User: The target is a bacterial DNA alkylation repair enzyme: MGFFANSKHGLAKAFEWSKHENEFIKRAGFVIMAAYGFADKAAGNEVFEQFFPVIEREANDDRIYVKKAVNWTLRNVGKRNVDLKKRAIVVAKRILAINSKSAKWIAKNAINELEKPDVNILNYPRNIYKPALLRVNR

The starting nanobody, numbered sequentially, is: QVQLQESGGGLVQPGGSLRLSCAASGDISNFLIQGWYRQSPGKQRELVATIFSSGSTNHVYSVKGRFTISRENAKNAWYLQMNSLKPEDTGVYYCHALSYDLRGSWGQGTQVTVSS

Modelled complex:
């Protein structure tokens, strides 16, 4: 029994909650999205591309638990694979231009992590993003 | 295995309007989201707008206020009303549906060209 079969409405609920006025309900929506970004091993990029406009929409929410959850979601999606990393950096640069302290913090924090040469890229889904074979130095 | 078919594309002048339709071959109640993507020449396909199973919608910044996604569940269809079209909106537009098991279905695409 797969994760999505047991929680088939979980991501739908997370998207719904991401618009909620209550700080902790909105946080919970983004926490669920961040968990999908980290834990799902099989979903294609089109799933996580849906997260970017939601992240950008809420980036100007200054409430601390929302701001941190929004940032966490962006970083987790950006660490899935090289293509989502590139897109997350583009999104972060757009967020950086928003006239908001939370947006600037979210963007700078995400860019700082994602642009590190040693950023831990998960390479999900692995039937597409297989790590290159390590070349043994001879 | 639901099949999706777009219609409503064409050539239009800047400032003009088009309405894209996506018809699904089956019941769309098994989808988490329906959406529209576009692909400009030489660029990657990008999200344009989404409608969620709850009925809430989301639009990317570049089209907000100009494009509107809508859905008719009874007709197994969703739409993109595109107003105030600009040359940068030129591209192939694809409808997309994502099931609750996170598997996507794509239409074949319809060309939208915004040129004087």
């Amino acid at each position: 029994m797969g994760f999505f079969a047991n929680s088939k409405h979980g991501l739908a609920k997370a998207f719904e909650w991401s618009k909620h006025e209550n700080e902790f309900i909105k946080r919970a929506g983004f926490v669920i999205m961040a968990a999908y970004g980290f834990a799902d091993k099989a979903a294609g990029n089109e799933v996580f591309e849906q997260f970017f406009p939601v992240i950008e929409r809420e980036a100007n929410d200054d409430r601390i638990y929302v701001k941190k959850a929004v940032n966490w979601t962006l970083r987790n999606v950006g660490k899935r694979n090289v293509d989502l990393k590139k897109r997350a950096i583009v999104v972060a640069k757009r967020i950086l231009a928003i006239n908001s302290k939370s947006a600037k913090w979210i963007a700078k924090n995400a860019i700082n992590e994602l642009e590190k040469p040693d950023v831990n890229i998960l390479n999900y889904p692995r039937n597409i993003y297989k790590p290159a074979l390590l070349r043994v130095n001879r | 295995q639901v099949q999706l078919q777009e219609s409503g594309g064409g050539l239009v002048q800047p400032g003009g309007s088009l309405r894209l339709s996506c018809a699904a071959s089956g019941d769309i109640s098994n989808f988490l989201i329906q959406g529209w993507y576009r692909q400009s020449p030489g660029k990657q396909r990008e999200l344009v707008a989404t409608i969620f199973s709850s009925g809430s919608t989301n639009h990317v910044y570049s089209v907000k206020g100009r494009f509107t996604i809508s859905r008719e569940n009874a007709k197994n269809a969703w739409y993109l009303q595109m107003n105030s079209l600009k040359p940068e909106d030129t591209g192939v537009y694809y409808c997309h549906a994502l099931s609750y098991d996170l598997r996507g279905s794509w239409g074949q695409g319809t060309q939208v060209t915004v040129s004087s």

All structures and binding effects here are computed and would need experiments to confirm them.

Is N58K/L98T harmful or helpful?

Reply: Harmful, the predictions suggest. In the starting binder, Asn58 in CDR2 grazes the target's Pro53, Val54 and Arg57, while Leu98 in CDR3 rests against target Val47. The mutant cannot be placed reliably, and neither mutation can be blamed alone. The starting design remains the incumbent.

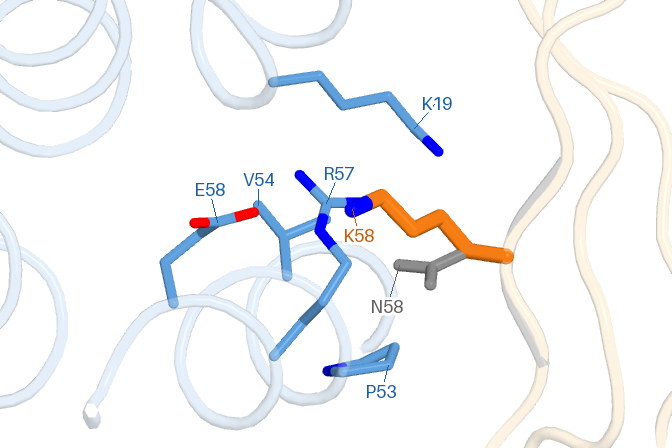
N58K is overlaid on the earlier pose near target Pro53, Val54 and Arg57, with the old side chain gray, the new one orange and target residues blue. These views use one predicted model apiece and draw its polar contacts as dashes; the text follows the consensus of the predictions, so the two can differ.

User: Describe the change in predicted affinity from G104F.

Reply: It holds about steady. The binder's Gly104 in CDR3 only brushes target Glu46, whereas phenylalanine lies against Glu46 and Val47. Meanwhile, binder Tyr37 trades its hydrogen bond to target Gln50 for one to Glu49. The extra packing brings no evident net benefit, so the incumbent stays.

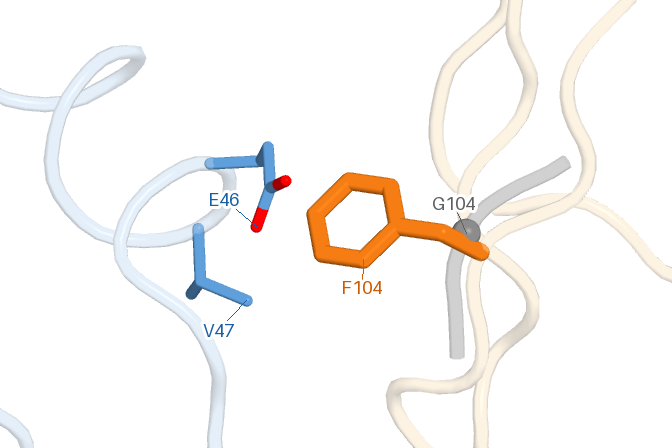
G104F is shown beside target Glu46 and Val47.

User: Evaluate the effect of N58R/L98M on affinity.

Reply: Predicted affinity decreases, and both mutations are dropped. Methionine replaces the branched leucine on target Val47, and arginine puts a positive charge near target Arg57. Poorer fit or repulsion could contribute, but there is no dependable pose to distinguish them.

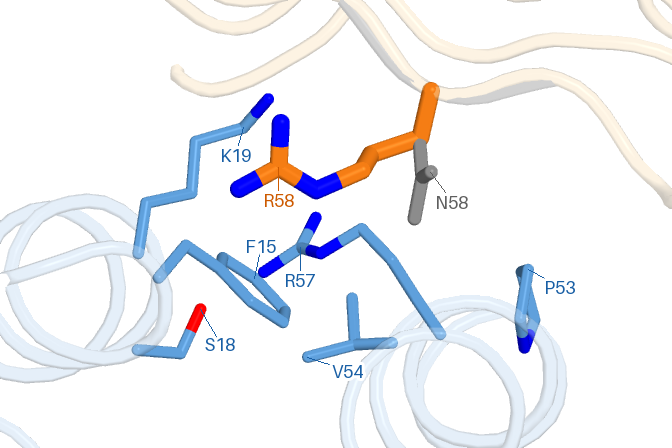
N58R is overlaid on the earlier pose near target Lys19, Pro53, Val54 and Arg57.

User: What happens to binding in the G104K mutant?

Reply: It is predicted to go down, so Gly104 stays. Lysine might seem a natural partner for nearby target Glu46, but the mutant has no trustworthy placement, and contacts cannot explain the loss.

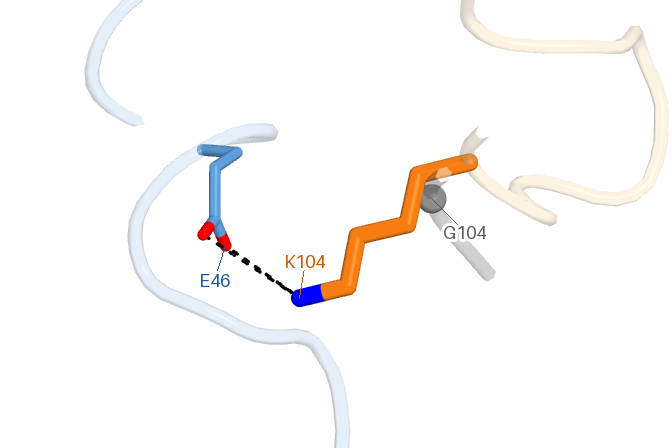
G104K is shown with target Glu46.

User: Say whether L102R hurts or helps binding.

Reply: It helps greatly in the predictions. The binder's Leu102 in CDR3 touches target Ala43 and Val47. Arginine instead forms a salt bridge with target Asp40, hydrogen-bonds to Tyr36 and the Ser7 backbone, and lies against Leu11 and Tyr36. Its long, charged side chain probably reaches partners that leucine cannot use. The binder's framework also gains contacts with target Glu49 and Asp83. This mutant becomes the incumbent.

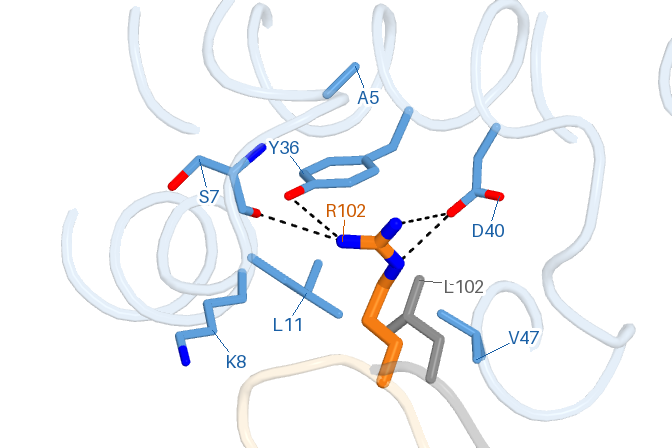
L102R is shown among target Ser7, Leu11, Tyr36, Asp40 and Val47.

User: How does L98Q alter the interaction?

Reply: The modelled interaction is greatly diminished, so Leu98 is retained. No reliable pose emerges, but a polar amide is plausibly a poor substitute for leucine against the target's nonpolar Val47.

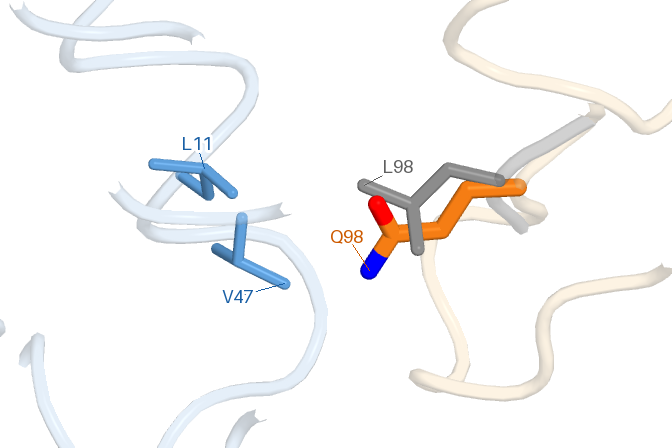
L98Q is overlaid on the earlier pose beside target Leu11 and Val47.

User: Is F52Y/N58Y harmful or helpful?

Reply: Harmful, by prediction. Both CDR2 positions keep their partners, 52 on target Phe15 and 58 on target Pro53, although binder Tyr61 loses contact with target Arg94. These contacts do not reveal which tyrosine is responsible, and neither is kept.

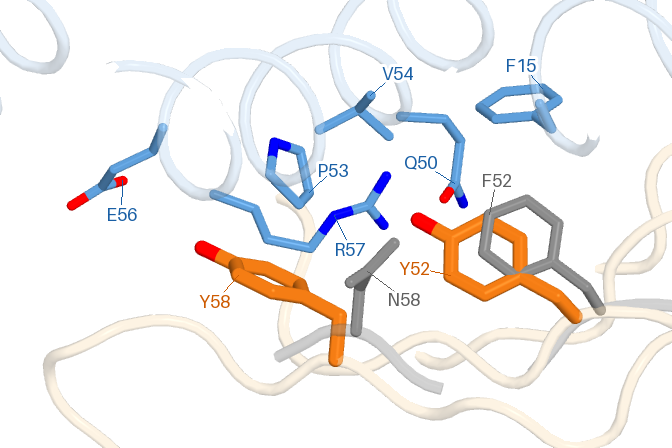
F52Y/N58Y is shown with target Phe15, Gln50, Pro53 and Arg57.

User: Describe how predicted affinity changes with S56A.

Reply: It falls, and the incumbent stands. The binder's Ser56 in CDR2 hydrogen-bonds to target Lys19, while alanine lacks the hydroxyl and hardly meets that residue. Losing this bond is a likely cause, though several framework contacts also disappear.

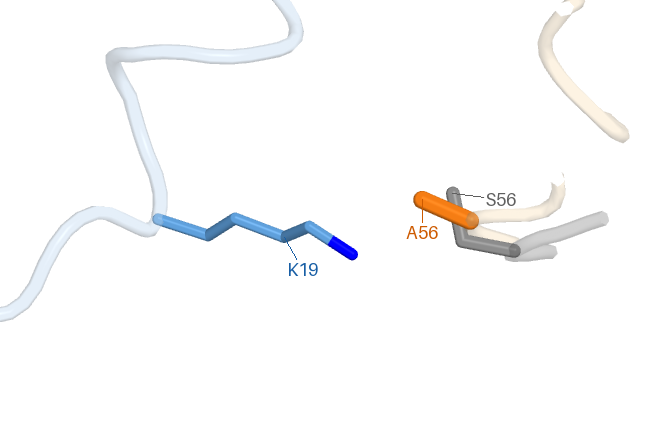
S56A is shown beside target Lys19.

User: Evaluate what F52S does to affinity.

Reply: Computed affinity decreases sharply. The binder's Phe52 leans on target Phe15, but serine makes no lasting contact, and binder Leu32 loses Phe15 too. A new hydrogen bond from the binder's Thr57 backbone to target Lys19 apparently cannot make up for uncovering this hydrophobic ring. The mutation is discarded.

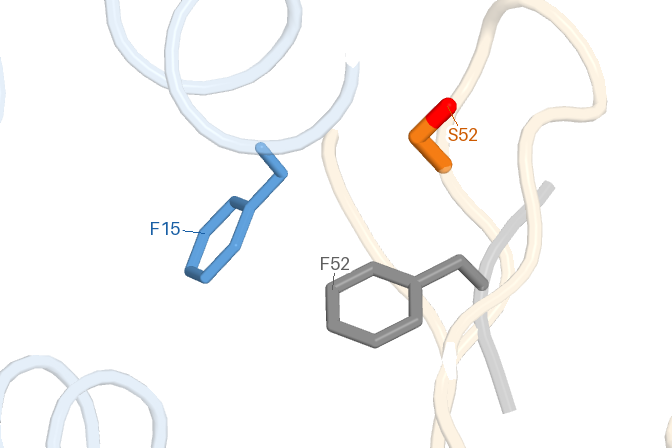
F52S is shown with target Phe15.

User: What happens to binding with I33T?

Reply: It is expected to go up. The binder's Ile33 in CDR1 touches target Phe15 and Gln50. Threonine gives up Phe15 but stays against Gln50 and hydrogen-bonds to it, while binder Thr50 loses its own bond to that glutamine. Position 33 may offer the amide a better-placed hydroxyl. Binder Tyr100 also picks up target Lys8, and I33T joins L102R in the incumbent.

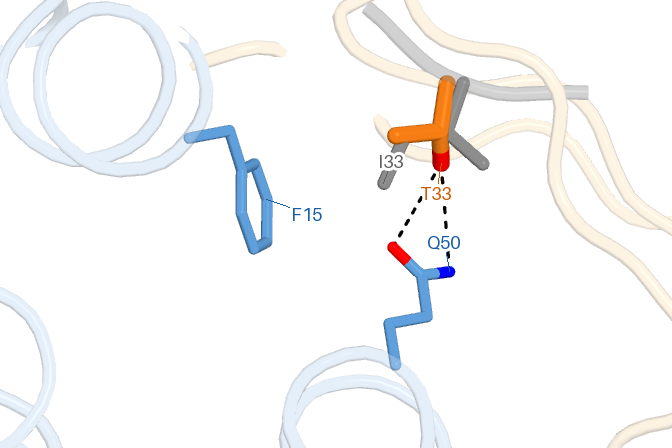
I33T is shown with target Phe15 and Gln50.

User: Does L32E hurt or help?

Reply: It hurts predicted binding badly, so Leu32 stays. This CDR1 leucine nestles against target Leu11, Ala12 and Phe15. Glutamate still touches the first two and hydrogen-bonds to their backbone, but loses Phe15. Putting a charge on this nonpolar patch probably costs more than the bonds repay.

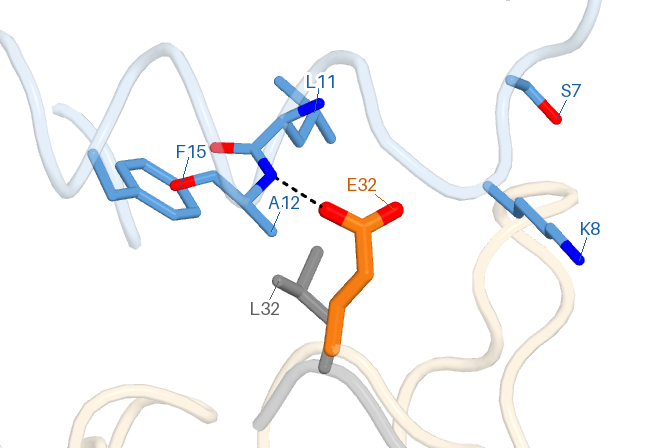
L32E is shown near target Leu11, Ala12 and Phe15.

User: State how L98Y alters the interaction.

Reply: The computed interaction is much weaker, and the incumbent is unchanged. Tyrosine keeps leucine's contact with target Val47 and adds Glu46. However, binder Tyr37 loses both its packing against Glu46 and its hydrogen bond to that residue's backbone, and binder Gln44 loses its bond to target Asp83. The larger ring seems to disturb the neighboring framework contacts.

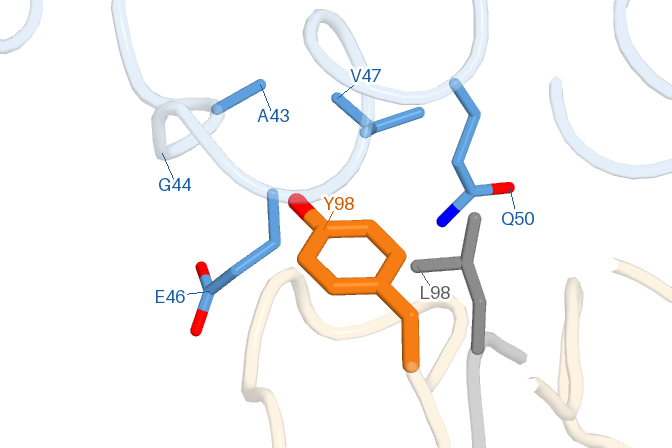
L98Y is shown near target Glu46, Val47 and Gln50.

User: Is S56D/R102L harmful or helpful?

Reply: Helpful, according to the predictions, and both enter the incumbent. The binder's Asp56 replaces serine's hydrogen bond to target Lys19 with a salt bridge. Restoring Leu102 gives up the salt bridge to target Asp40 and the hydrogen bond to Tyr36, leaving packing against Tyr36, Ala43 and Val47. Since arginine is strongly favored in the earlier comparison, Asp56 may supply the gain, but neither mutation is tested alone here.

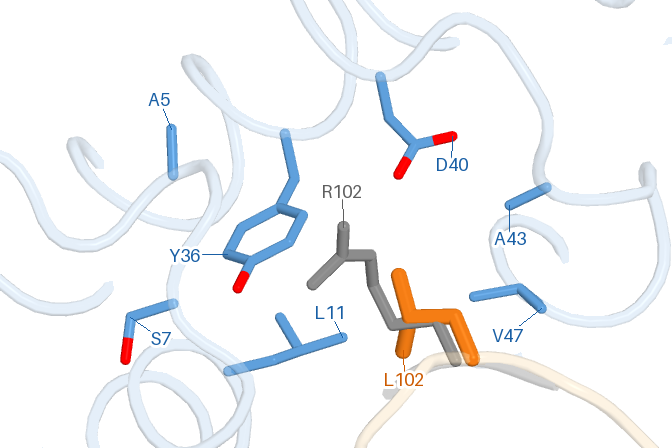
R102L is shown among target Tyr36, Asp40, Ala43 and Val47.

User: Describe the change in predicted affinity from L32N/L98W.

Reply: It falls steeply, and both leucines are retained. The binder's Asn32 loses hold of target Leu11, Ala12 and Phe15, while binder Trp98 meets target Gln50 instead of Val47. The pose shifts, and the binder's Thr33, Tyr37 and Leu47 each lose an interaction with Gln50. Lost hydrophobic contact and added bulk could both contribute.

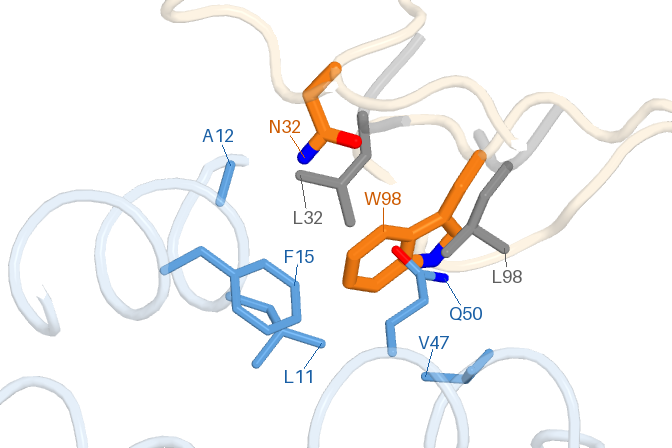
L32N/L98W is shown with target Leu11, Ala12, Phe15, Val47 and Gln50.

User: Evaluate the effect of F52L on affinity.

Reply: Modelled affinity increases, making this mutant the incumbent. Leucine sits against target Phe15 just as phenylalanine does, so the contacts do not explain the gain. Together with the serine result, this suggests that the position needs hydrophobic contact but no aromatic ring.

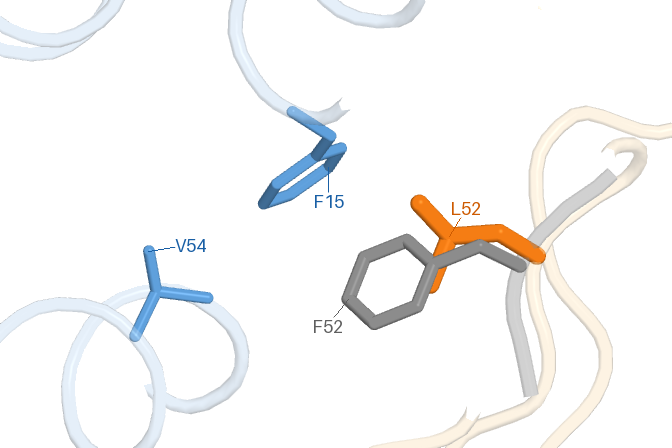
F52L is shown near target Phe15 and Val54.

User: What happens to binding in the L98K mutant?

Reply: It is predicted to drop a long way, and the incumbent stands. No convincing pose is found, but a charged side chain presumably suits target Val47 much less than leucine does.

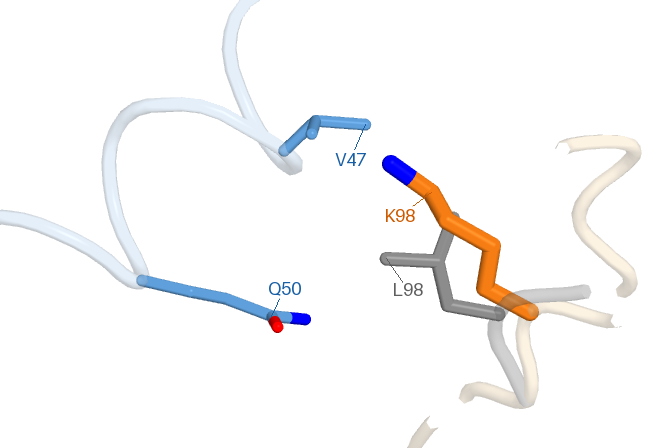
L98K is overlaid on the earlier pose beside target Val47 and Gln50.

User: Which design comes out best, and what does this target want from a binder?

Reply: The best carries I33T/F52L/S56D and is predicted to bind far better than the start, with a confidently modelled interface: QVQLQESGGGLVQPGGSLRLSCAASGDISNFLTQGWYRQSPGKQRELVATILSSGDTNHVYSVKGRFTISRENAKNAWYLQMNSLKPEDTGVYYCHALSYDLRGSWGQGTQVTVSS

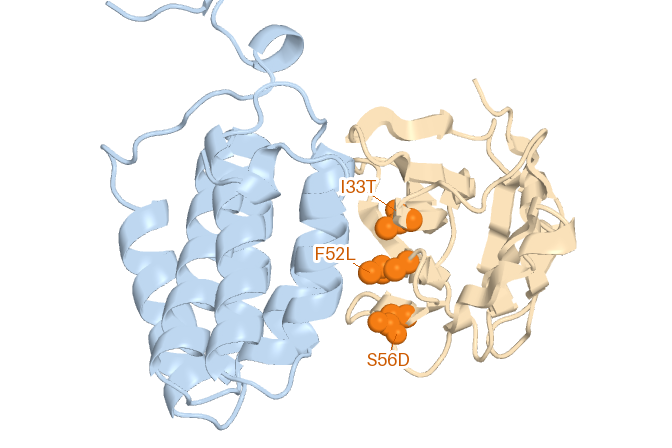
The whole complex shows the target in pale blue and the binder in pale orange, with the I33T/F52L/S56D side chains as orange spheres.

The predictions favor leucines on the target's nonpolar patches: binder Leu32 on Leu11 and Ala12, Leu52 on Phe15, and Leu98 on Val47. Polar target residues appear to want matched partners, with binder Thr33 hydrogen-bonding to Gln50 and, less certainly, binder Asp56 pairing with Lys19. Binder position 102 accommodates leucine against target Tyr36, Ala43 and Val47, or arginine reaching Asp40, though arginine is untested alongside Asp56.

The framework also carries much of the modelled interface. Binder Tyr37 bonds to target Glu46 and Gln50, binder Leu47 covers target Glu49, Gln50 and Pro53, and binder Gln44 and Arg45 hold target Asp83 and Arg87.

The predictions disfavor glutamate at binder position 32, serine at 52, alanine at 56 and lysine at 104. Above all, they favor leaving Leu98 alone, since polar, charged and aromatic replacements each fare far worse on their own.